# Side-chain swaps in a minibinder against an archaeal homing endonuclease domain protein

The target is a DOD-type homing endonuclease domain-containing protein from a Thermoprotei archaeon.

Target sequence: MTIFLHEDKTKTKDLICAWIRAYIDDEGYVDLKTRRIAITSINKNGLRDVKDLLEFLGVSCKVYKIMGGYAYRLVISGTSLARLAQCLKPLHPEKNRRLQELLLIYGYKSLKGGSG

Starting binder: HHDHGDDDEELALLLEVMEIMLRIYPRDFPASTRYFFENLEDLLDRIRNGDSLSFEDVYEELAEIIDDFARRQARYARRYYRHRRLQ

The predicted pose of the binder on its target:
């Protein structure tokens, strides 16, 4: 009778996070100077879809027009980074190292990154 | 009420997420992305046409598809950076 979604939305969020990790590993930049994760693409609708997935995870982000509208940049910063990092473990060693450093800049602990 | 419930609702959510993932890929992605796209489309077709798949079956298959995609993307990124003098 209980029709509550016990861990079903959590399982869906885990899948989304795994996909976002792969996408950031390939297309993303962890920018320590601007304290952000950025994804640049000419596909505006694709970035809007990535934004939708991130917002489903509770991760706020913005999509900016760049290069006069030829390309777009999705940016994740602030407390959204800490929320994303709770599920994110980049497979790319350099991006993971930068993410951990970025979390320290924001004053967040990286201890949960190891439990997965 | 046994035709609909938490599993149907969560499966509908997974379908929506899978359709979003299909739309995100860049047009000229390498072969690893093509495998992700094809495998994801095949899974979607089976869900829509074959009604014997449970939420757990779909979750496990989708998790493996995404995991394979993640491993392929990490390999491509490492090879690309080593050959392009990324500094």
């Amino acid at each position: 009778m209980t029709i509550f979604l016990h861990e079903d939305k959590t399982k869906t969020k885990d899948l989304i996070c795994a996909w976002i990790r792969a996408y950031i590993d390939d297309e993303g930049y962890v920018d320590l100077k601007t304290r952000r994760i950025a994804i640049t693409s000419i596909n505006k609708n694709g970035l809007r879809d990535v934004k939708d997935l991130l917002e489903f995870l509770g991760v706020s982000c913005k999509v900016y027009k760049i290069m006069g509208g030829y390309a777009y940049r999705l940016v994740i910063s602030g407390t959204s980074l800490a929320r994303l990092a709770q599920c994110l473990k980049p497979l790319h060693p350099e991006k993971n190292r930068r993410l951990q450093e970025l979390l320290l800049i924001y004053g967040y602990k990286s201890l949960k990154g190891g439990s997965g | 009420h046994h035709d609909h419930g938490d599993d149907d609702e969560e499966l509908a959510l997974l379908l929506e997420v899978m359709e979003i993932m299909l739309r995100i890929y860049p047009r000229d992605f390498p072969a690893s992305t093509r495998y992700f796209f094809e495998n994801l489309e095949d899974l979607l077709d089976r869900i829509r046409n074959g009604d014997s798949l449970s939420f757990e079956d779909v979750y496990e298959e989708l998790a493996e598809i995404i995991d394979d995609f993640a491993r392929r993307q990490a390999r491509y990124a490492r090879r690309y950076y080593r050959h392009r003098r990324l500094q």

Nothing here was measured: the structures and binding effects are all computational predictions.

## Helix 1 and the loop after it

The L14I/P26Q/F29L variant, set against the starting binder, was predicted to bind about equally well. I14 still lay against target T12 and also reached L15, while binder position 26 made no lasting contact either way. L29 gave up the phenylalanine's contact with target E27. The starting binder remained the running best.

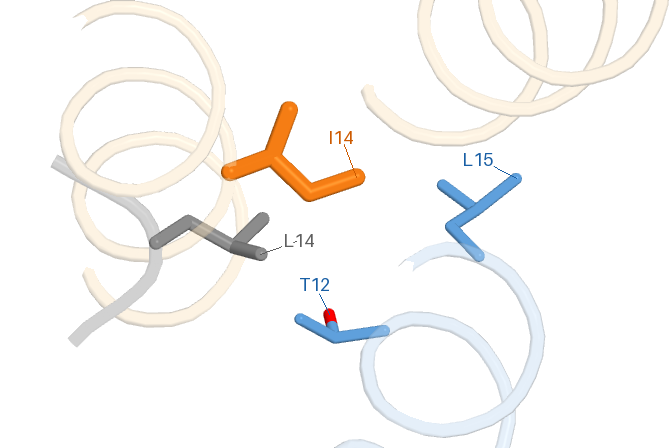
L14I beside target T12 and L15, with the old side chain gray, the new one orange and target residues blue. Here and below, any dashes link polar atoms that lie close in one sampled model; the text follows the consensus of the predictions, so the two can differ.

## The face around target K11 and T12

Introducing E10Q/F55L/Y59S decreased the binder's predicted affinity. E10 had rested against target K9 and hydrogen-bonded to T12, whereas neutral Q10 touched D8 instead. On helix 3, L55 lost target K11, and S59 only grazed L15 where the tyrosine had covered both K11 and L15. Losing a hydrogen bond and two aromatic rings together probably left this patch poorly held.

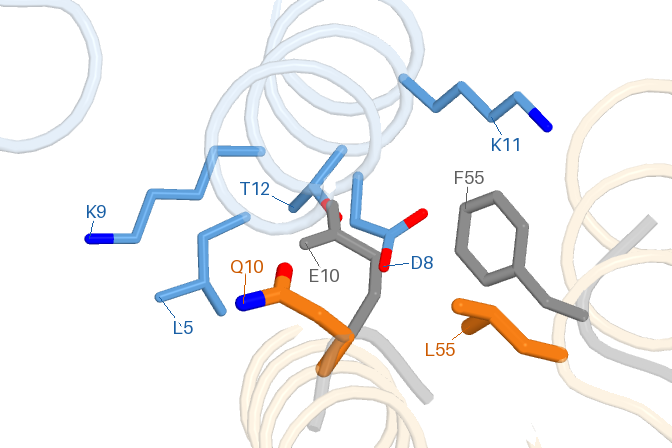
E10Q and F55L near target D8, K9, K11 and T12.

With D7L/F55L/E56W swapped in, the binder ended up much weaker in the model. Binder position 7 had no stable contact before or after. L55 again let go of target K11, and W56 could only brush that lysine where the glutamate had formed a salt bridge. The binder also moved, bringing its Y81 onto target P93 but pulling its F69 off W19, so the damage may have spread well beyond the swaps.

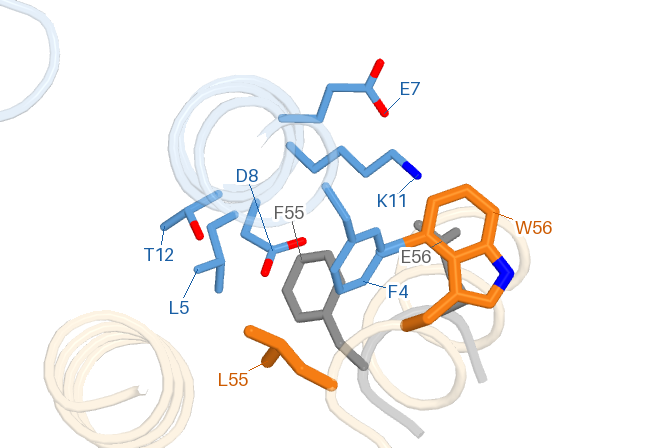
F55L and E56W near target D8, K11 and T12.

## Helix 1 along target W19, D49 and L53

The R23N/I24T/A77S variant was computed to match the running best. N23 lost the salt bridge to target D49, and the smaller T24 kept W19 and reached G46 but left Y23, D49 and V50. In return, both formed backbone hydrogen bonds with target N43, S77 bonded to the backbone of target D25, and binder Y25 met target E27. The new contacts may have offset the losses, but the swaps were not kept.

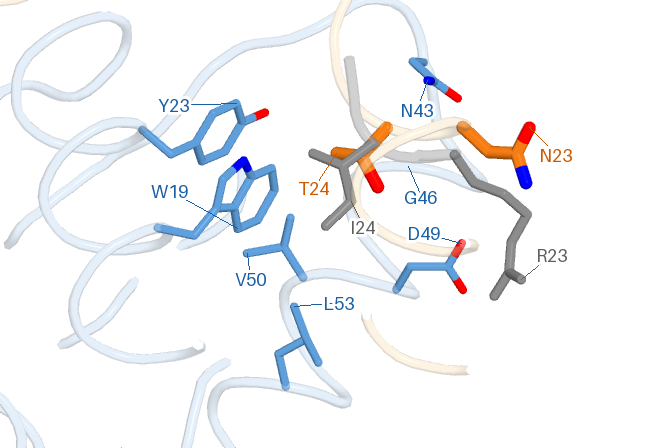
I24T and R23N near target W19, Y23, N43, G46, D49 and V50.

Introducing D6T/V17I/L62I lowered the expected affinity. T6 lost a faint contact with the target's N-terminus, while I17 still met target I16 and L53, and I62 still met L15. The binder shifted and its Y25 reached target E27. These contacts do not readily explain the decline.

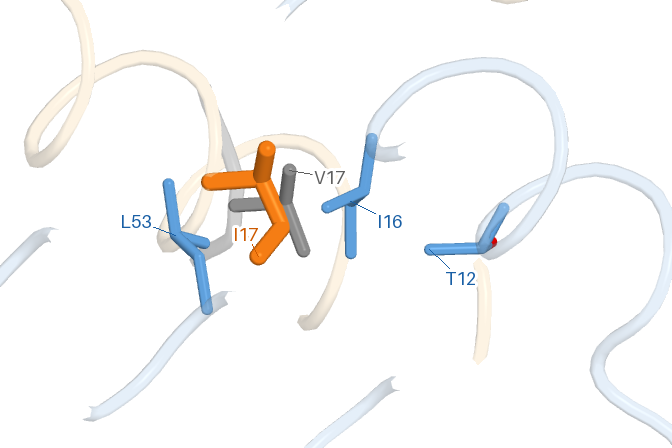
V17I among target T12, I16 and L53.

Swapping in I20H/I24M gave a weaker predicted binder. H20 kept target D49 and L53, added D52 and hydrogen-bonded to the D49 backbone. M24 held target W19, D49 and V50 but lost Y23, and the binder settled differently. A polar ring and a flexible chain may have fitted this largely hydrophobic surface less well than the isoleucines, despite the extra hydrogen bond.

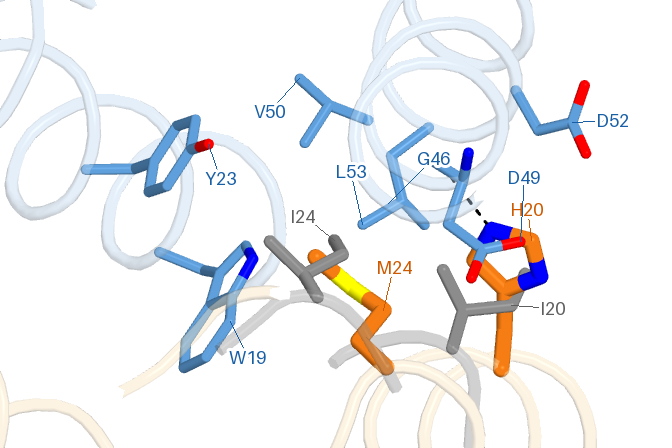
I24M and I20H near target W19, Y23, D49, V50, D52 and L53.

## The target's K9 to L15 stretch and its acidic patch

Set against the running best, L13Q/P26V was modelled as a weaker binder. L13 had sat against target T12 and F56; Q13 kept F56 but traded T12 for K9. Binder position 26 stayed clear of the target. As the binder repositioned, its E10 lost the hydrogen bond to T12, suggesting that the leucine had helped seat this end of helix 1.

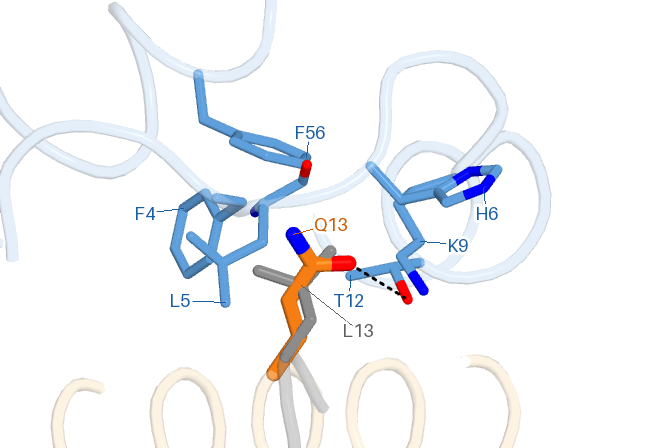
L13Q near target K9, T12 and F56.

Introducing E10H/Y59R sharply decreased the predicted affinity. The model could not place this binder with confidence, so there were no reliable new contacts to read. The swaps removed the glutamate that bonded to target T12 and the ring that covered K11 and L15. Losing an acid and adding an arginine near the target's lysines could have been electrostatically unfavorable.

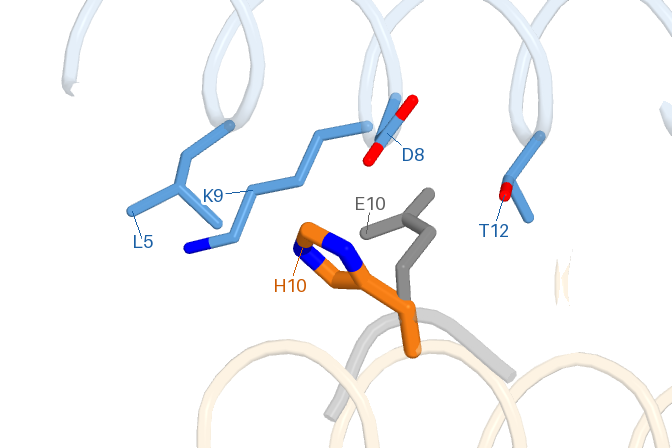
E10H near target D8, K9 and T12.

With Y59S/A77R, the binder came out stronger in the prediction and became the running best. A77 had only grazed target H92, but the long arginine hydrogen-bonded to it and lay against acidic D25. S59 kept target K11 and released L15. The binder moved, letting its E10 bond to the backbone of target T10 and K11. Binder L13 left target T12, I24 left Y23, and E56 lost its salt bridge to K11.

Y59S had also appeared in a weaker variant, so the arginine was a tempting explanation, though neither swap was tried alone.

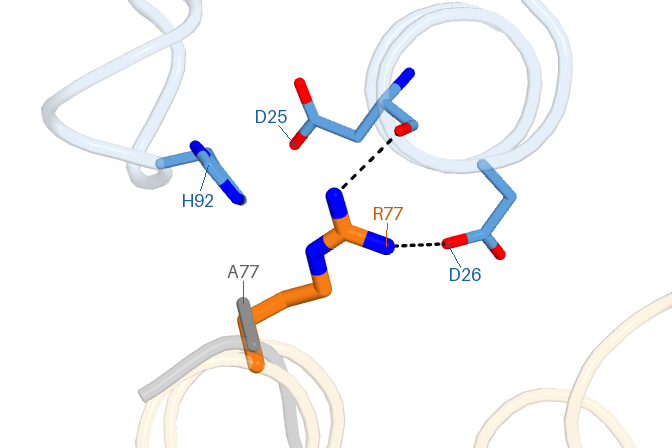
A77R near target D25, D26 and H92, with the old binder laid onto the new pose.

The L14Y/R23D/S59Q variant was predicted to be far weaker than the new running best, and its placement was too uncertain to interpret. L14 had fitted against target K11 and T12, where tyrosine may have been too bulky, and S59 had also touched K11. R23D replaced the salt-bridge partner of target D49 with a like charge, plausibly harsher than the neutral asparagine tolerated earlier.

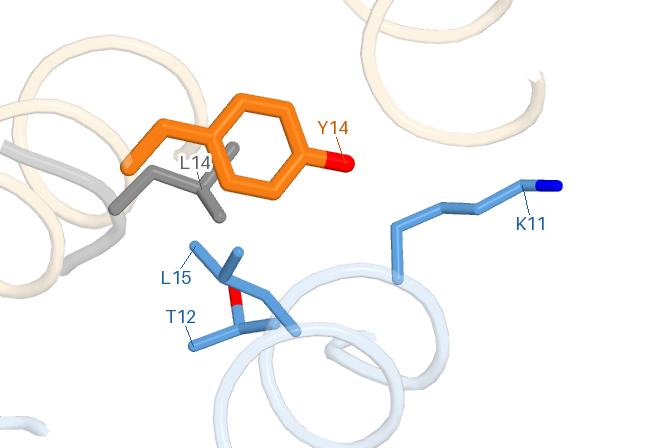
L14Y beside target K11, T12 and L15.

## The helix 1 tip and loop at target W19, D26 and E27

Introducing Y25H/P26A/P30R increased the computed affinity, and this became the running best. Y25 had made no consistent contact, whereas H25 hydrogen-bonded to target W19 and nestled against W19 and Y23. P30 had simply rested against target D26, but R30 formed salt bridges with D26 and E27, a natural match for that acidic pair. A26 stayed off the target.

In the adjusted pose, binder L13 regained target T12 and L14 reached L15, while E10 gave up its bonds to the T10 and K11 backbone. H25 and R30 looked like the main contributors, although removing the prolines could also have changed the backbone.

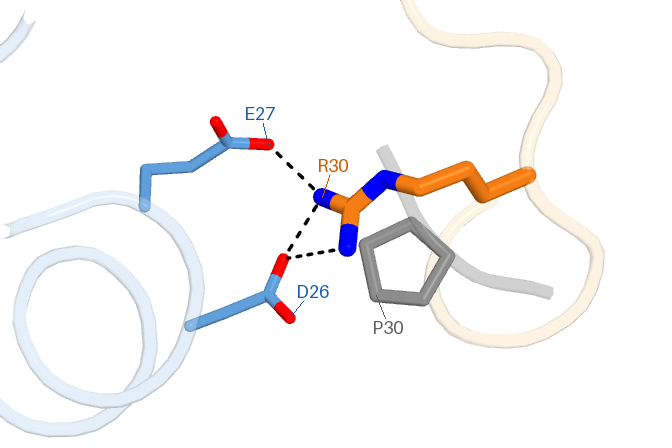
P30R beside target D26 and E27, with the old binder laid onto the new pose.

Swapping in H25K/F36L/Y81I left a much weaker predicted binder. K25 gained salt bridges to target D26 and E27 and still touched W19, but lost the histidine's hydrogen bond and its contact with Y23. L36 met target W19 without an aromatic ring, I81 lost a slight contact with target E94, and binder D6 came close to the like-charged target D8. The added salt bridges apparently could not make up for these changes.

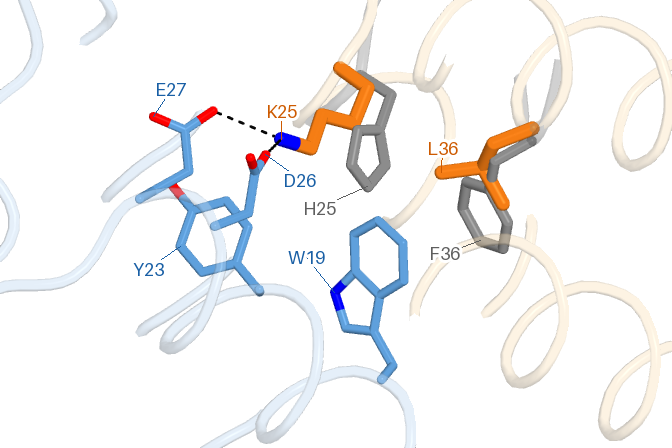
H25K and F36L near target W19, Y23, D26 and E27.

## Helices 2 and 3 and the interface rim

The E60D/Q73S variant was expected to bind about as well as the running best. D60 only skimmed target K11, and S73 kept the glutamine's contact with D26. Binder S32 and F69 also reached target D26, and R77 lay against D25, without a clear benefit. Neither swap was retained.

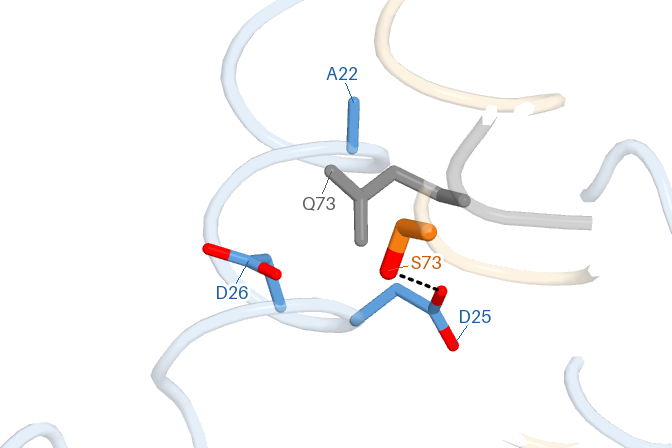
Q73S near target A22, D25 and D26.

Introducing N39D/E60D left the predicted affinity essentially unchanged. Neither position engaged the target before or after, which probably explained the indifference, and the running best stood.

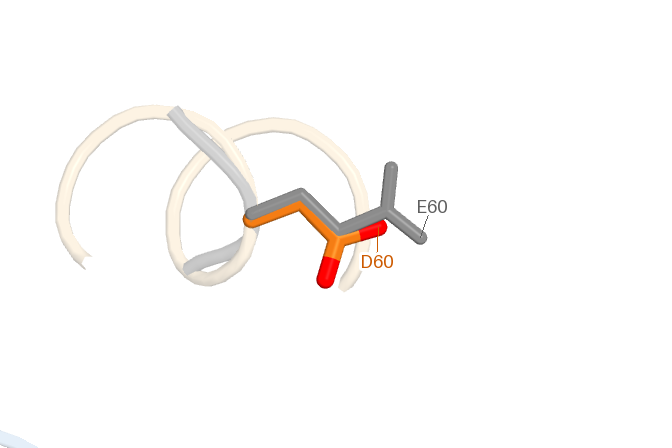
E60D, with no target residue close enough to be drawn.

With R27K/Y81W, the binder was modelled as binding much like the running best, which again stayed in place. R27 had brushed target N43 and Y81 had brushed E94. Both replacements lost these marginal contacts, which seemed to have contributed little.

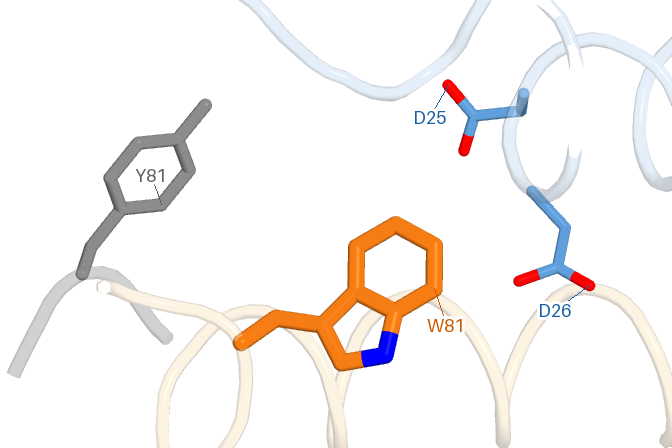
Y81W with target D25 and D26, the old binder laid onto the new pose.

## Side chains facing target F56, D26 and W19

Compared with the running best, V17Y/Q73R was a weaker binder by prediction. Y17 kept target I16 and L53 and extended to T12 and F56. R73 added a salt bridge to target D26, and binder R77 formed one with D25. Those gains did not account for the result. Since isoleucine at 17 had also appeared in a weaker variant, crowding there was one possibility.

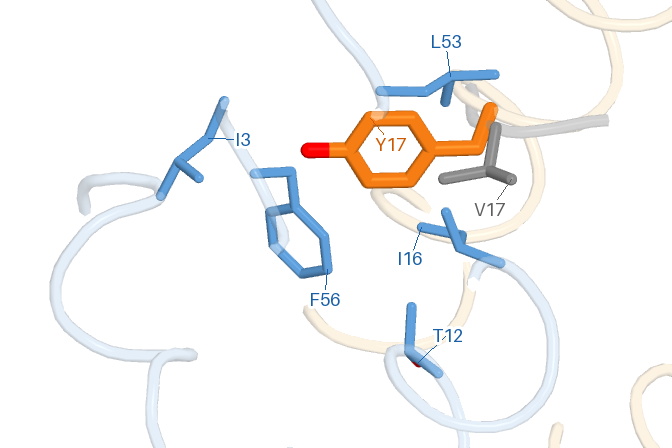
V17Y among target T12, I16, L53 and F56.

Introducing L13M/R30I greatly reduced the modelled affinity. I30 lost the salt bridges to target D26 and E27, and M13, like the earlier glutamine, touched K9 and F56 but missed T12. Binder E10 lost its hydrogen bond to target T12 and approached the like-charged D8, while binder I24 and H25 both left target Y23. A new bond from binder R27 to the target N45 backbone seemed poor compensation for loosening both ends of helix 1.

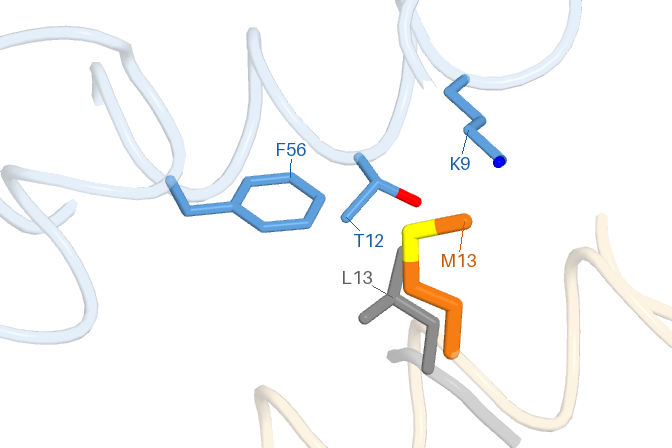
L13M near target K9, T12 and F56.

Swapping in E9R/F36S produced a weaker computed binder. R9 lost the glutamate's slight contact with target K9, and S36 no longer reached W19. Binder L13, L14 and H25 also lost target K9, L15 and Y23, respectively. Removing the phenylalanine probably left W19 less well enclosed, though the charge reversal near a lysine could have contributed.

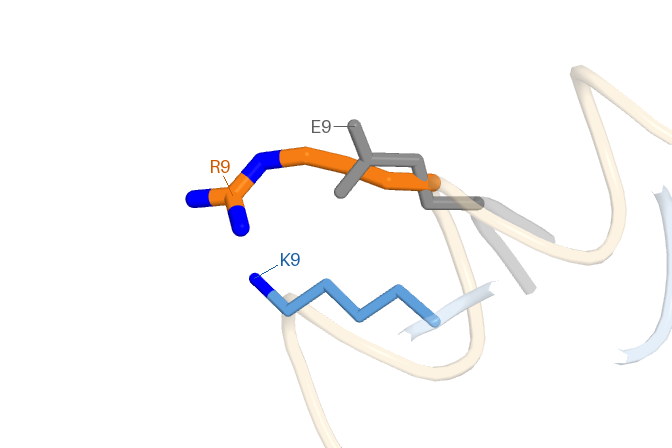
E9R beside target K9.

## What the target wants from a binder

The best design overall carried Y25H/P26A/P30R/Y59S/A77R. It was predicted to bind far better than the starting binder, with a confidently modelled interface.

Final binder: HHDHGDDDEELALLLEVMEIMLRIHARDFRASTRYFFENLEDLLDRIRNGDSLSFEDVSEELAEIIDDFARRQARYRRRYYRHRRLQ

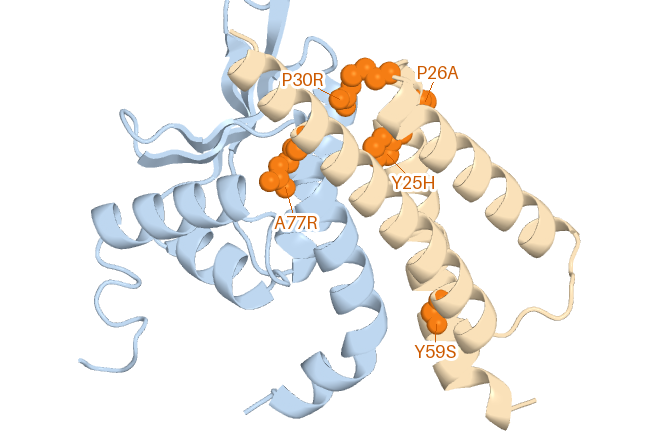
The final complex, with the target pale blue, the binder pale orange and side chains that differ from the start as orange spheres.

The predictions favor a hydrophobic core around target W19, supplied by binder M21, I24, F36, I66 and F69, with H25 adding a hydrogen bond. Binder V17 and I20 cover target L53, while L14, L62 and I66 cover L15. Larger side chains at 17 and smaller, nonaromatic ones at 36 appeared only in weaker variants.

Around that core, the predictions favor complementary charges: binder R30 facing target D26 and E27, and R23 facing D49, although a variant with neutral N23 broke even. R77 arrived with an improvement, but its contacts were not consistently present afterward. At the other end, they favor binder E10 and L13 against target T12, with F55 against K11. Binder positions 27, 39, 60 and 81 tolerated conservative swaps.

The predictions argue against an acid facing target D49, added positive charge near target K9 and K11, and disturbing the contacts with T12 or W19. Extra salt bridges did not guarantee a gain. Because every variant combined swaps, each single-position preference remains an inference.